Substitutions in a minibinder against an Amycolatopsis HTH iclR-type domain-containing protein

The starting design was an 86-residue minibinder that rested its first and third helices against a largely helical target, an HTH iclR-type domain-containing protein from Amycolatopsis. All structures and binding effects described here were computed, not measured.

Target sequence, possibly a single domain of the protein: MASDRPASPSVDRTLTVLETLVEAGEGLTLTALARATEIPLATCASIVYTLESRGYARRRVVGRSHFWRATTRLYEIAAPLAGETLPARSR

Starting binder sequence: SNGDSPEERRRARTMAAMIRLLLEALKFLNSLGDDPDYEAKLEAFARERVPKLPGVKPGDYPKLVRDLVRIALRLGEQYAAMAAAS

On binder helix 1, Met15, Met18, Ile19, Leu23 and Leu26 covered a mostly nonpolar surface that included target Leu15, Leu18, Tyr75 and Leu81. Binder Lys27 formed a salt bridge with target Glu19, and binder Asn30 hydrogen-bonded to the backbone of target Ser8. On helix 3, Leu64, Leu68 and Ile71 gathered around target Leu81, while binder Gln78, Tyr79 and Met82 lay near target Arg54 and Tyr56. Each variant was made from, and compared with, the best design so far, called the reference.

1. With E24D and Q78E together, computed binding went up sharply. On helix 3, Gln78 had hydrogen-bonded to target Tyr56; Glu78 kept that bond, packed against the ring and added salt bridges with target Arg54 and Arg73. On helix 1, Glu24 had only grazed target Glu19, whereas Asp24 brought a like charge close to it. The salt bridges seemed the likelier source of the gain, but neither substitution was tested alone. Both were carried forward.

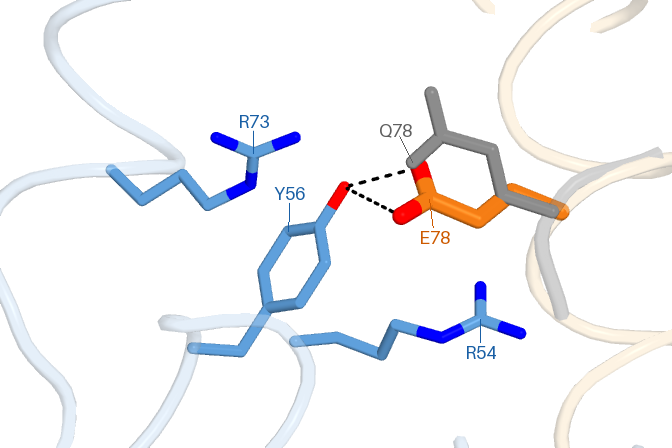
Q78E beside target Arg54, Tyr56 and Arg73, with the old side chain in gray, the new one in orange and target residues in blue. Only one of the repeated predictions is pictured each time, with dashes for its possible hydrogen bonds; the discussion ignores those that don't recur across predictions.

2. The G33D variant was expected to be a weaker binder and was set aside. In the loop after helix 1, Gly33 had brushed target Arg5, Pro6 and Ala7, and aspartate packed against Ala7. That contact did not explain the decline, though the loop may have needed glycine's backbone freedom.

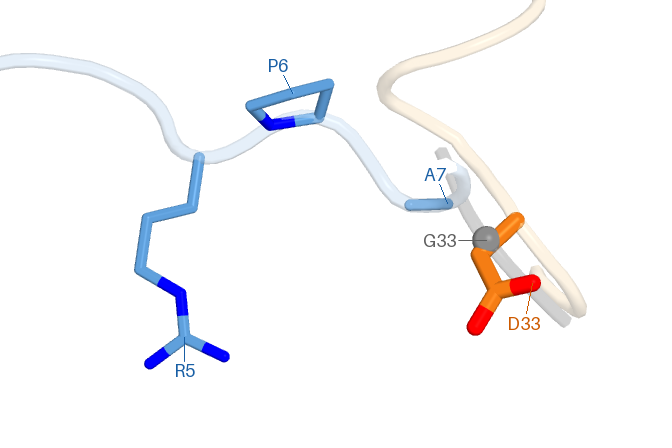
G33D beside target Arg5, Pro6 and Ala7.

3. N30E was predicted to be severely damaging. Asn30, on helix 1, had hydrogen-bonded to the target backbone at Ala7 and Ser8 and rested against Ser8 and Val11. The glutamate variant could not be placed reliably on the target, so a poor fit of the longer, charged side chain remained a conjecture. Asparagine was retained.

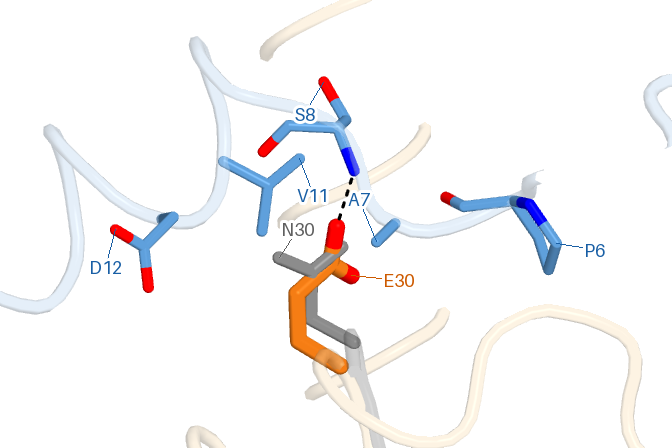
N30E with target Ala7, Ser8, Val11 and Asp12.

4. G55K left computed binding essentially unchanged. Neither glycine nor lysine at this binder loop position made lasting contact with the target, which probably accounted for the indifference. The reference kept its glycine.

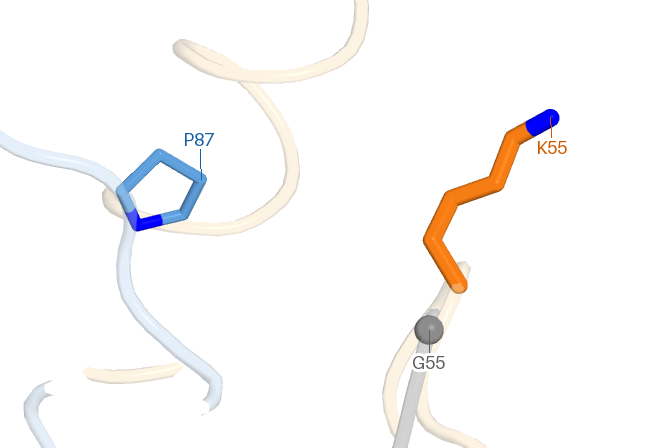
G55K shown with target Pro87.

5. K27Q was far inferior by the score and was discarded. Glutamine on helix 1 still lay against target Leu15, as lysine had, but the salt bridge with target Glu19 was gone. Since the packing survived, the positive charge appeared to be what mattered.

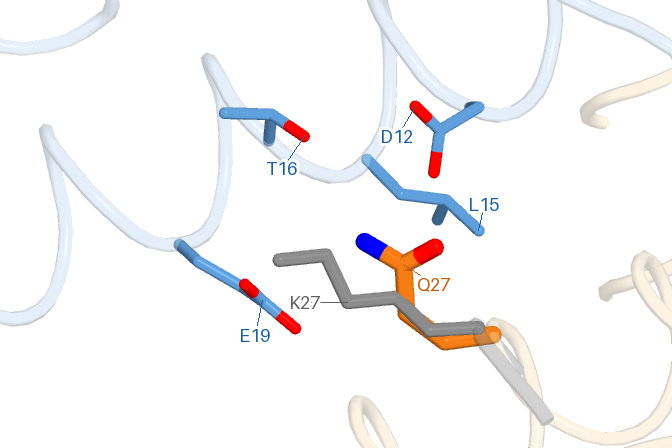
K27Q near target Asp12, Leu15, Thr16 and Glu19.

6. Computed binding went down steeply with N30D, and Asn30 stayed. Aspartate kept the hydrogen bond to the backbone of target Ser8 and the packing with Ser8 and Val11, but the main-chain bond to Ala7 disappeared. Farther away, binder Leu23 left target Leu18, and binder Glu78 lost its bridge to target Arg54. Because aspartate and asparagine are nearly the same size, the result suggested that the site disfavored negative charge or needed the amide's hydrogen-bond donor.

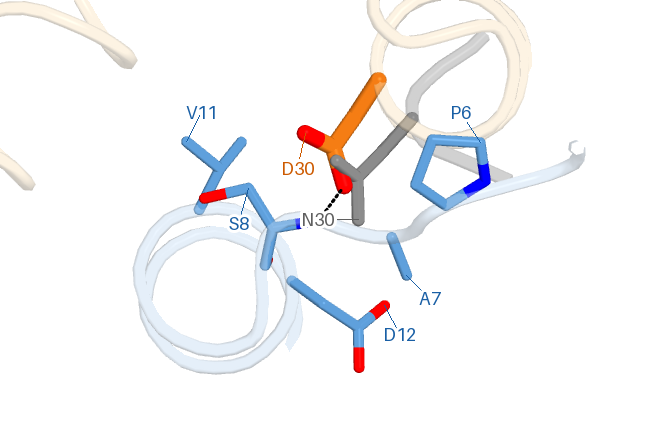
N30D with target Ala7, Ser8, Val11 and Asp12.

7. Y79H was expected to give a much weaker binder and was not kept. From helix 3, Tyr79 had reached target Leu15, Leu18 and Tyr56; histidine reached only Leu15. A new contact between binder Met82 and target Leu51 did not compensate. The smaller, more polar ring was presumably a poor partner for this hydrophobic patch.

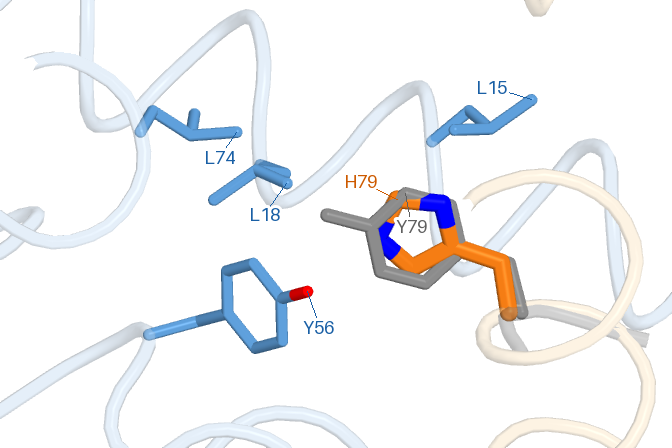
Y79H among target Leu15, Leu18, Tyr56 and Leu74.

8. M18P was predicted to be highly damaging and was dropped. Proline touched target Leu81 and Ala82, as methionine had, but the binder shifted. Its Leu22 and Ile71 met target Ile77, and its Leu75 gained packing against target Tyr56 while its Glu78 lost it. Proline lacks the backbone NH that a helix uses for hydrogen bonding, so distortion of helix 1 was a plausible cause.

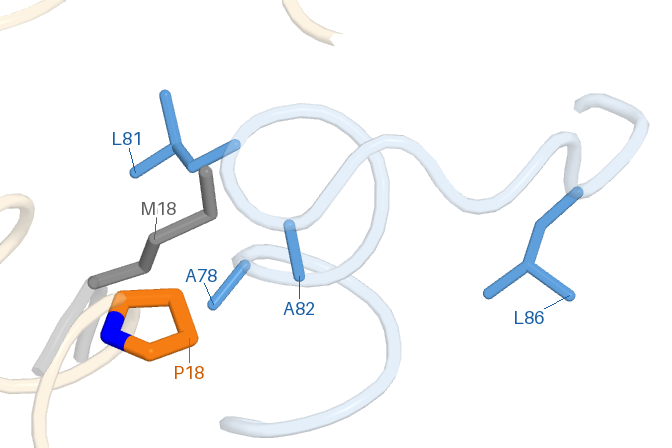
M18P beside target Ala78, Leu81, Ala82 and Leu86.

9. With M82A, computed binding went down greatly. Met82 on helix 3 had lain across target Thr50, Arg54 and Tyr56, whereas alanine scarcely reached Thr50 and Arg54. Binder Glu78 also lost its bridge to Arg54 and its packing against Tyr56. Methionine, which was retained, seemed both to fill this space and to support its neighbor one turn away.

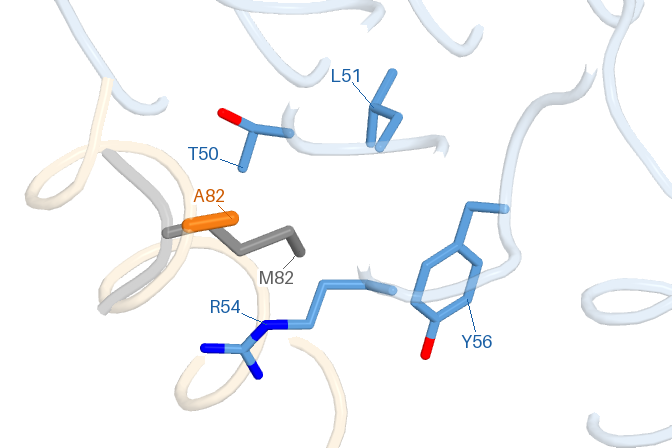
M82A facing target Thr50, Leu51, Arg54 and Tyr56.

10. A83E was predicted to be tolerated, with no clear gain, and was not adopted. Near the end of helix 3, glutamate preserved alanine's packing against target Ser10 and Val11 and added a hydrogen bond to target Ser8. That bond may only have repaid the cost of taking water away from the carboxylate.

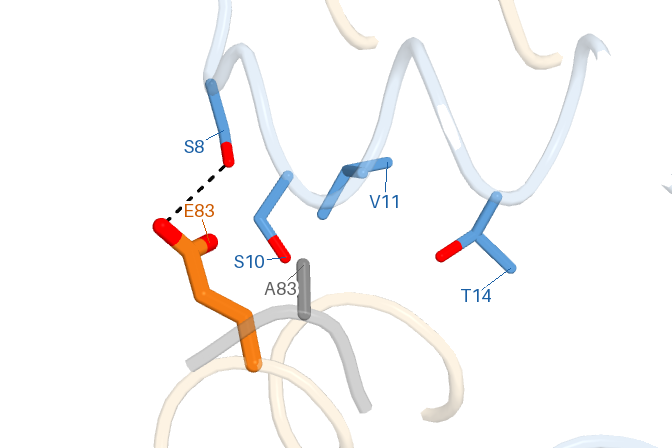
A83E near target Ser8, Ser10, Val11 and Thr14.

11. S86Q was superior by the score and entered the reference. At the binder's C terminus, serine had made only glancing contact with target Ser46 and Thr50. Glutamine hydrogen-bonded to target Thr14 and packed against target Ile47 and Thr50. Its extra length apparently let it engage a surface that serine was too short to use.

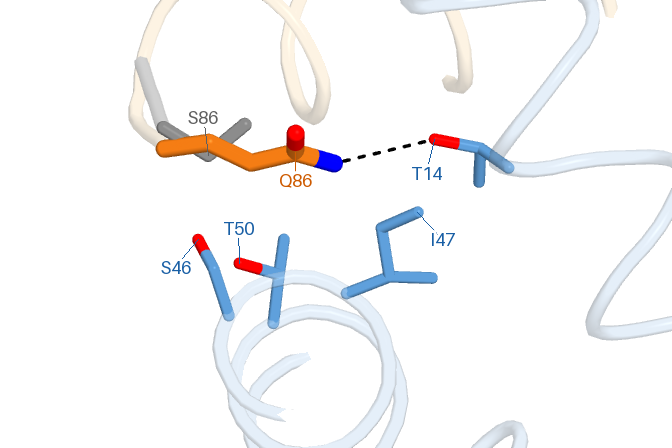
S86Q among target Thr14, Ser46, Ile47 and Thr50.

12. Y79F was predicted to be advantageous and was carried forward. Phenylalanine kept tyrosine's contacts with target Leu15, Leu18 and Tyr56 and added target Thr14. Removing the hydroxyl probably suited the ring to its nonpolar surroundings. A salt bridge also appeared elsewhere, between binder Arg11 and target Glu84, and may have contributed.

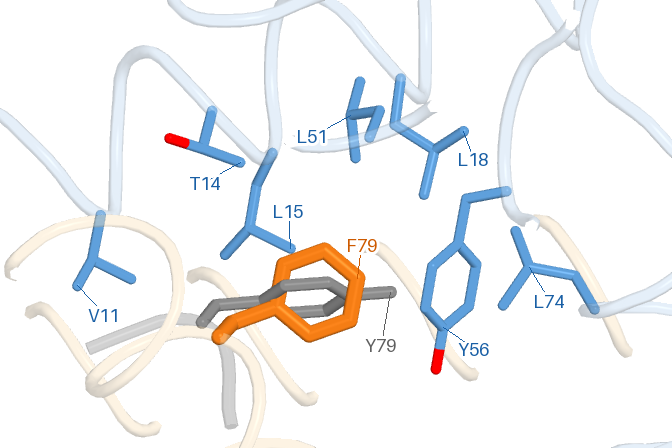
Y79F among target Thr14, Leu15, Leu18 and Tyr56.

13. F79S sent computed binding down, so phenylalanine stayed. Serine gave up the ring's packing and merely skimmed target Val11 and Leu15, likely leaving the hydrophobic patch underfilled. New contacts of binder Leu75 with target Tyr56 and binder Met82 with target Leu51 did not make up the difference.

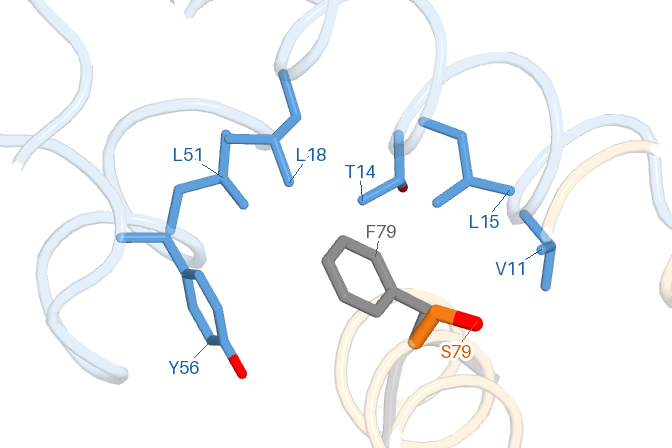
F79S with target Val11, Leu15, Leu18 and Tyr56.

14. F79I was about level with the reference by the score and did not replace it. Isoleucine held target Thr14 and Leu15 but not Leu18 or Tyr56, while binder Leu75 and Met82 again met target Tyr56 and Leu51, respectively. Salt bridges from binder Arg11 to target Glu84 and binder Arg20 to target Glu23 were lost without evident net cost. Nonpolar bulk thus seemed more important than an aromatic ring, and histidine's penalty may have owed more to polarity than to lost contacts.

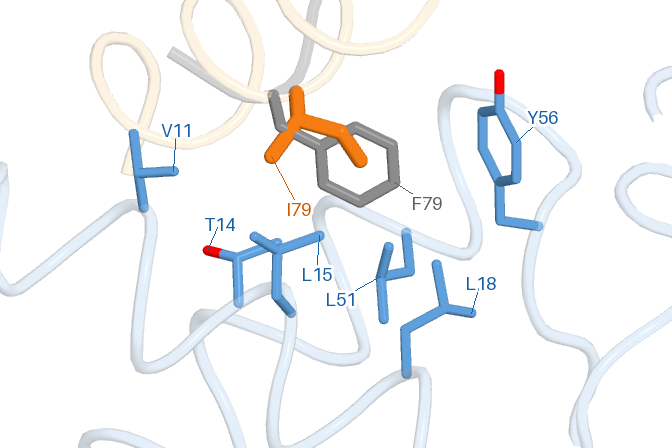
F79I with target Thr14, Leu15, Leu51 and Tyr56.

15. The M82E variant was expected to be a weaker binder and was rejected. Glutamate kept the contact with target Thr50 and formed a salt bridge with target Arg54, but lacked methionine's packing against Arg54 and Tyr56. Binder Phe79 traded target Leu18 for Val11, binder Ala83 left target Ser10, and binder Arg11 lost its bridge. An added charge pair apparently could not replace a long nonpolar side chain here.

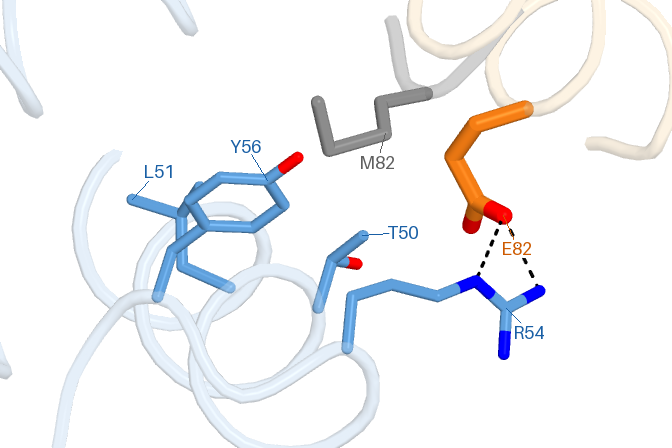
M82E facing target Thr50, Leu51, Arg54 and Tyr56.

16. M18L and L26Y, made together on helix 1, were far inferior by the score, and neither was kept. Met18 had rested on target Leu81 and Ala82, and Leu26 on target Leu15. No dependable arrangement of the new complex emerged, so contacts could not explain the loss, nor could it be assigned to either substitution.

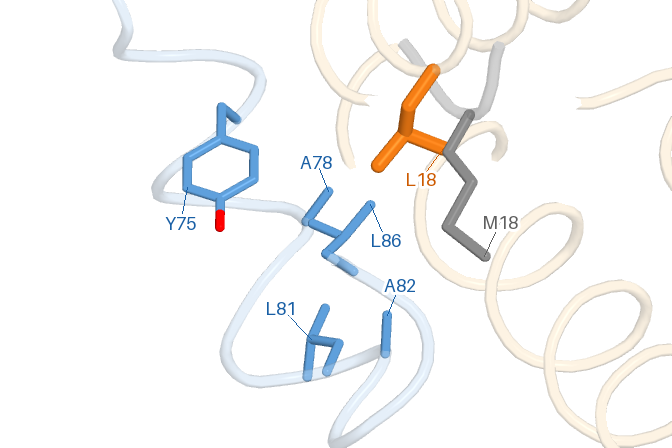
M18L with target Tyr75, Ala78, Leu81 and Ala82.

17. L26F was predicted to be strongly damaging, and leucine remained. Phenylalanine kept the contact with target Leu15 and added target Val11, and binder Met82 gained target Leu51, but binder Leu23 lost target Glu19. The ring may have been too bulky for helix 1 to sit well. Tyrosine could have posed the same problem in the preceding variant, although the effect of M18L remained unknown.

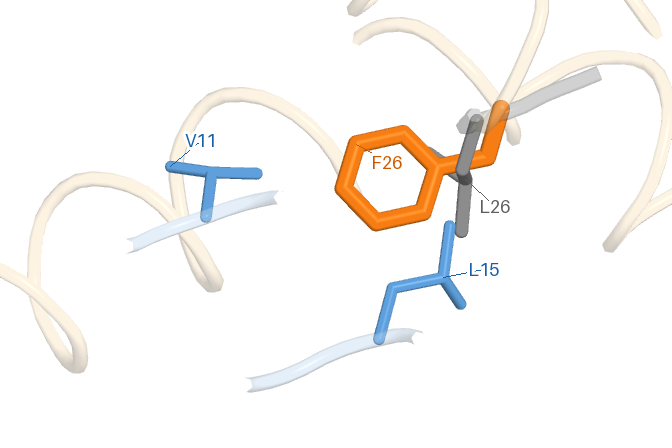
L26F beside target Val11 and Leu15.

The best design overall was variant 12, which carried E24D, Q78E, Y79F and S86Q. It was expected to be a much stronger binder than the starting design, and its interface was modelled with confidence.

Final binder sequence: SNGDSPEERRRARTMAAMIRLLLDALKFLNSLGDDPDYEAKLEAFARERVPKLPGVKPGDYPKLVRDLVRIALRLGEEFAAMAAAQ

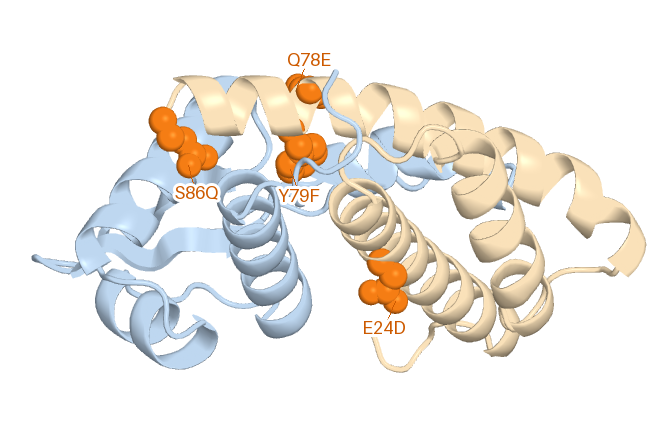
The final complex, with the target in pale blue, the binder in pale orange and side chains that differ from the start as orange spheres.

For this target, the predictions favored a hydrophobic face on two helices, edged by specific polar contacts. On binder helix 1, they favored leucine at 26 against target Leu15, a positive charge at 27 opposite target Glu19, and asparagine at 30 against the backbone of target Ser8. Binder Met15, Ile19, Leu23, Leu64, Leu68, Ile71 and Leu75 supplied further packing, but were never varied. On helix 3 and the tail, the preferred residues were phenylalanine or isoleucine at 79, methionine at 82, and a glutamine at 86 that reached target Thr14. A carboxylate at 78 beside target Arg54 probably helped too, although it was tested only alongside E24D.

The predictions argued against acidic residues at binder positions 30, 33 and 82, proline at 18, an aromatic ring at 26, loss of the charge at 27, histidine or serine at 79, and truncation at 82. An added contact was not enough by itself: computed binding went up where new interactions joined the existing packing and left it intact.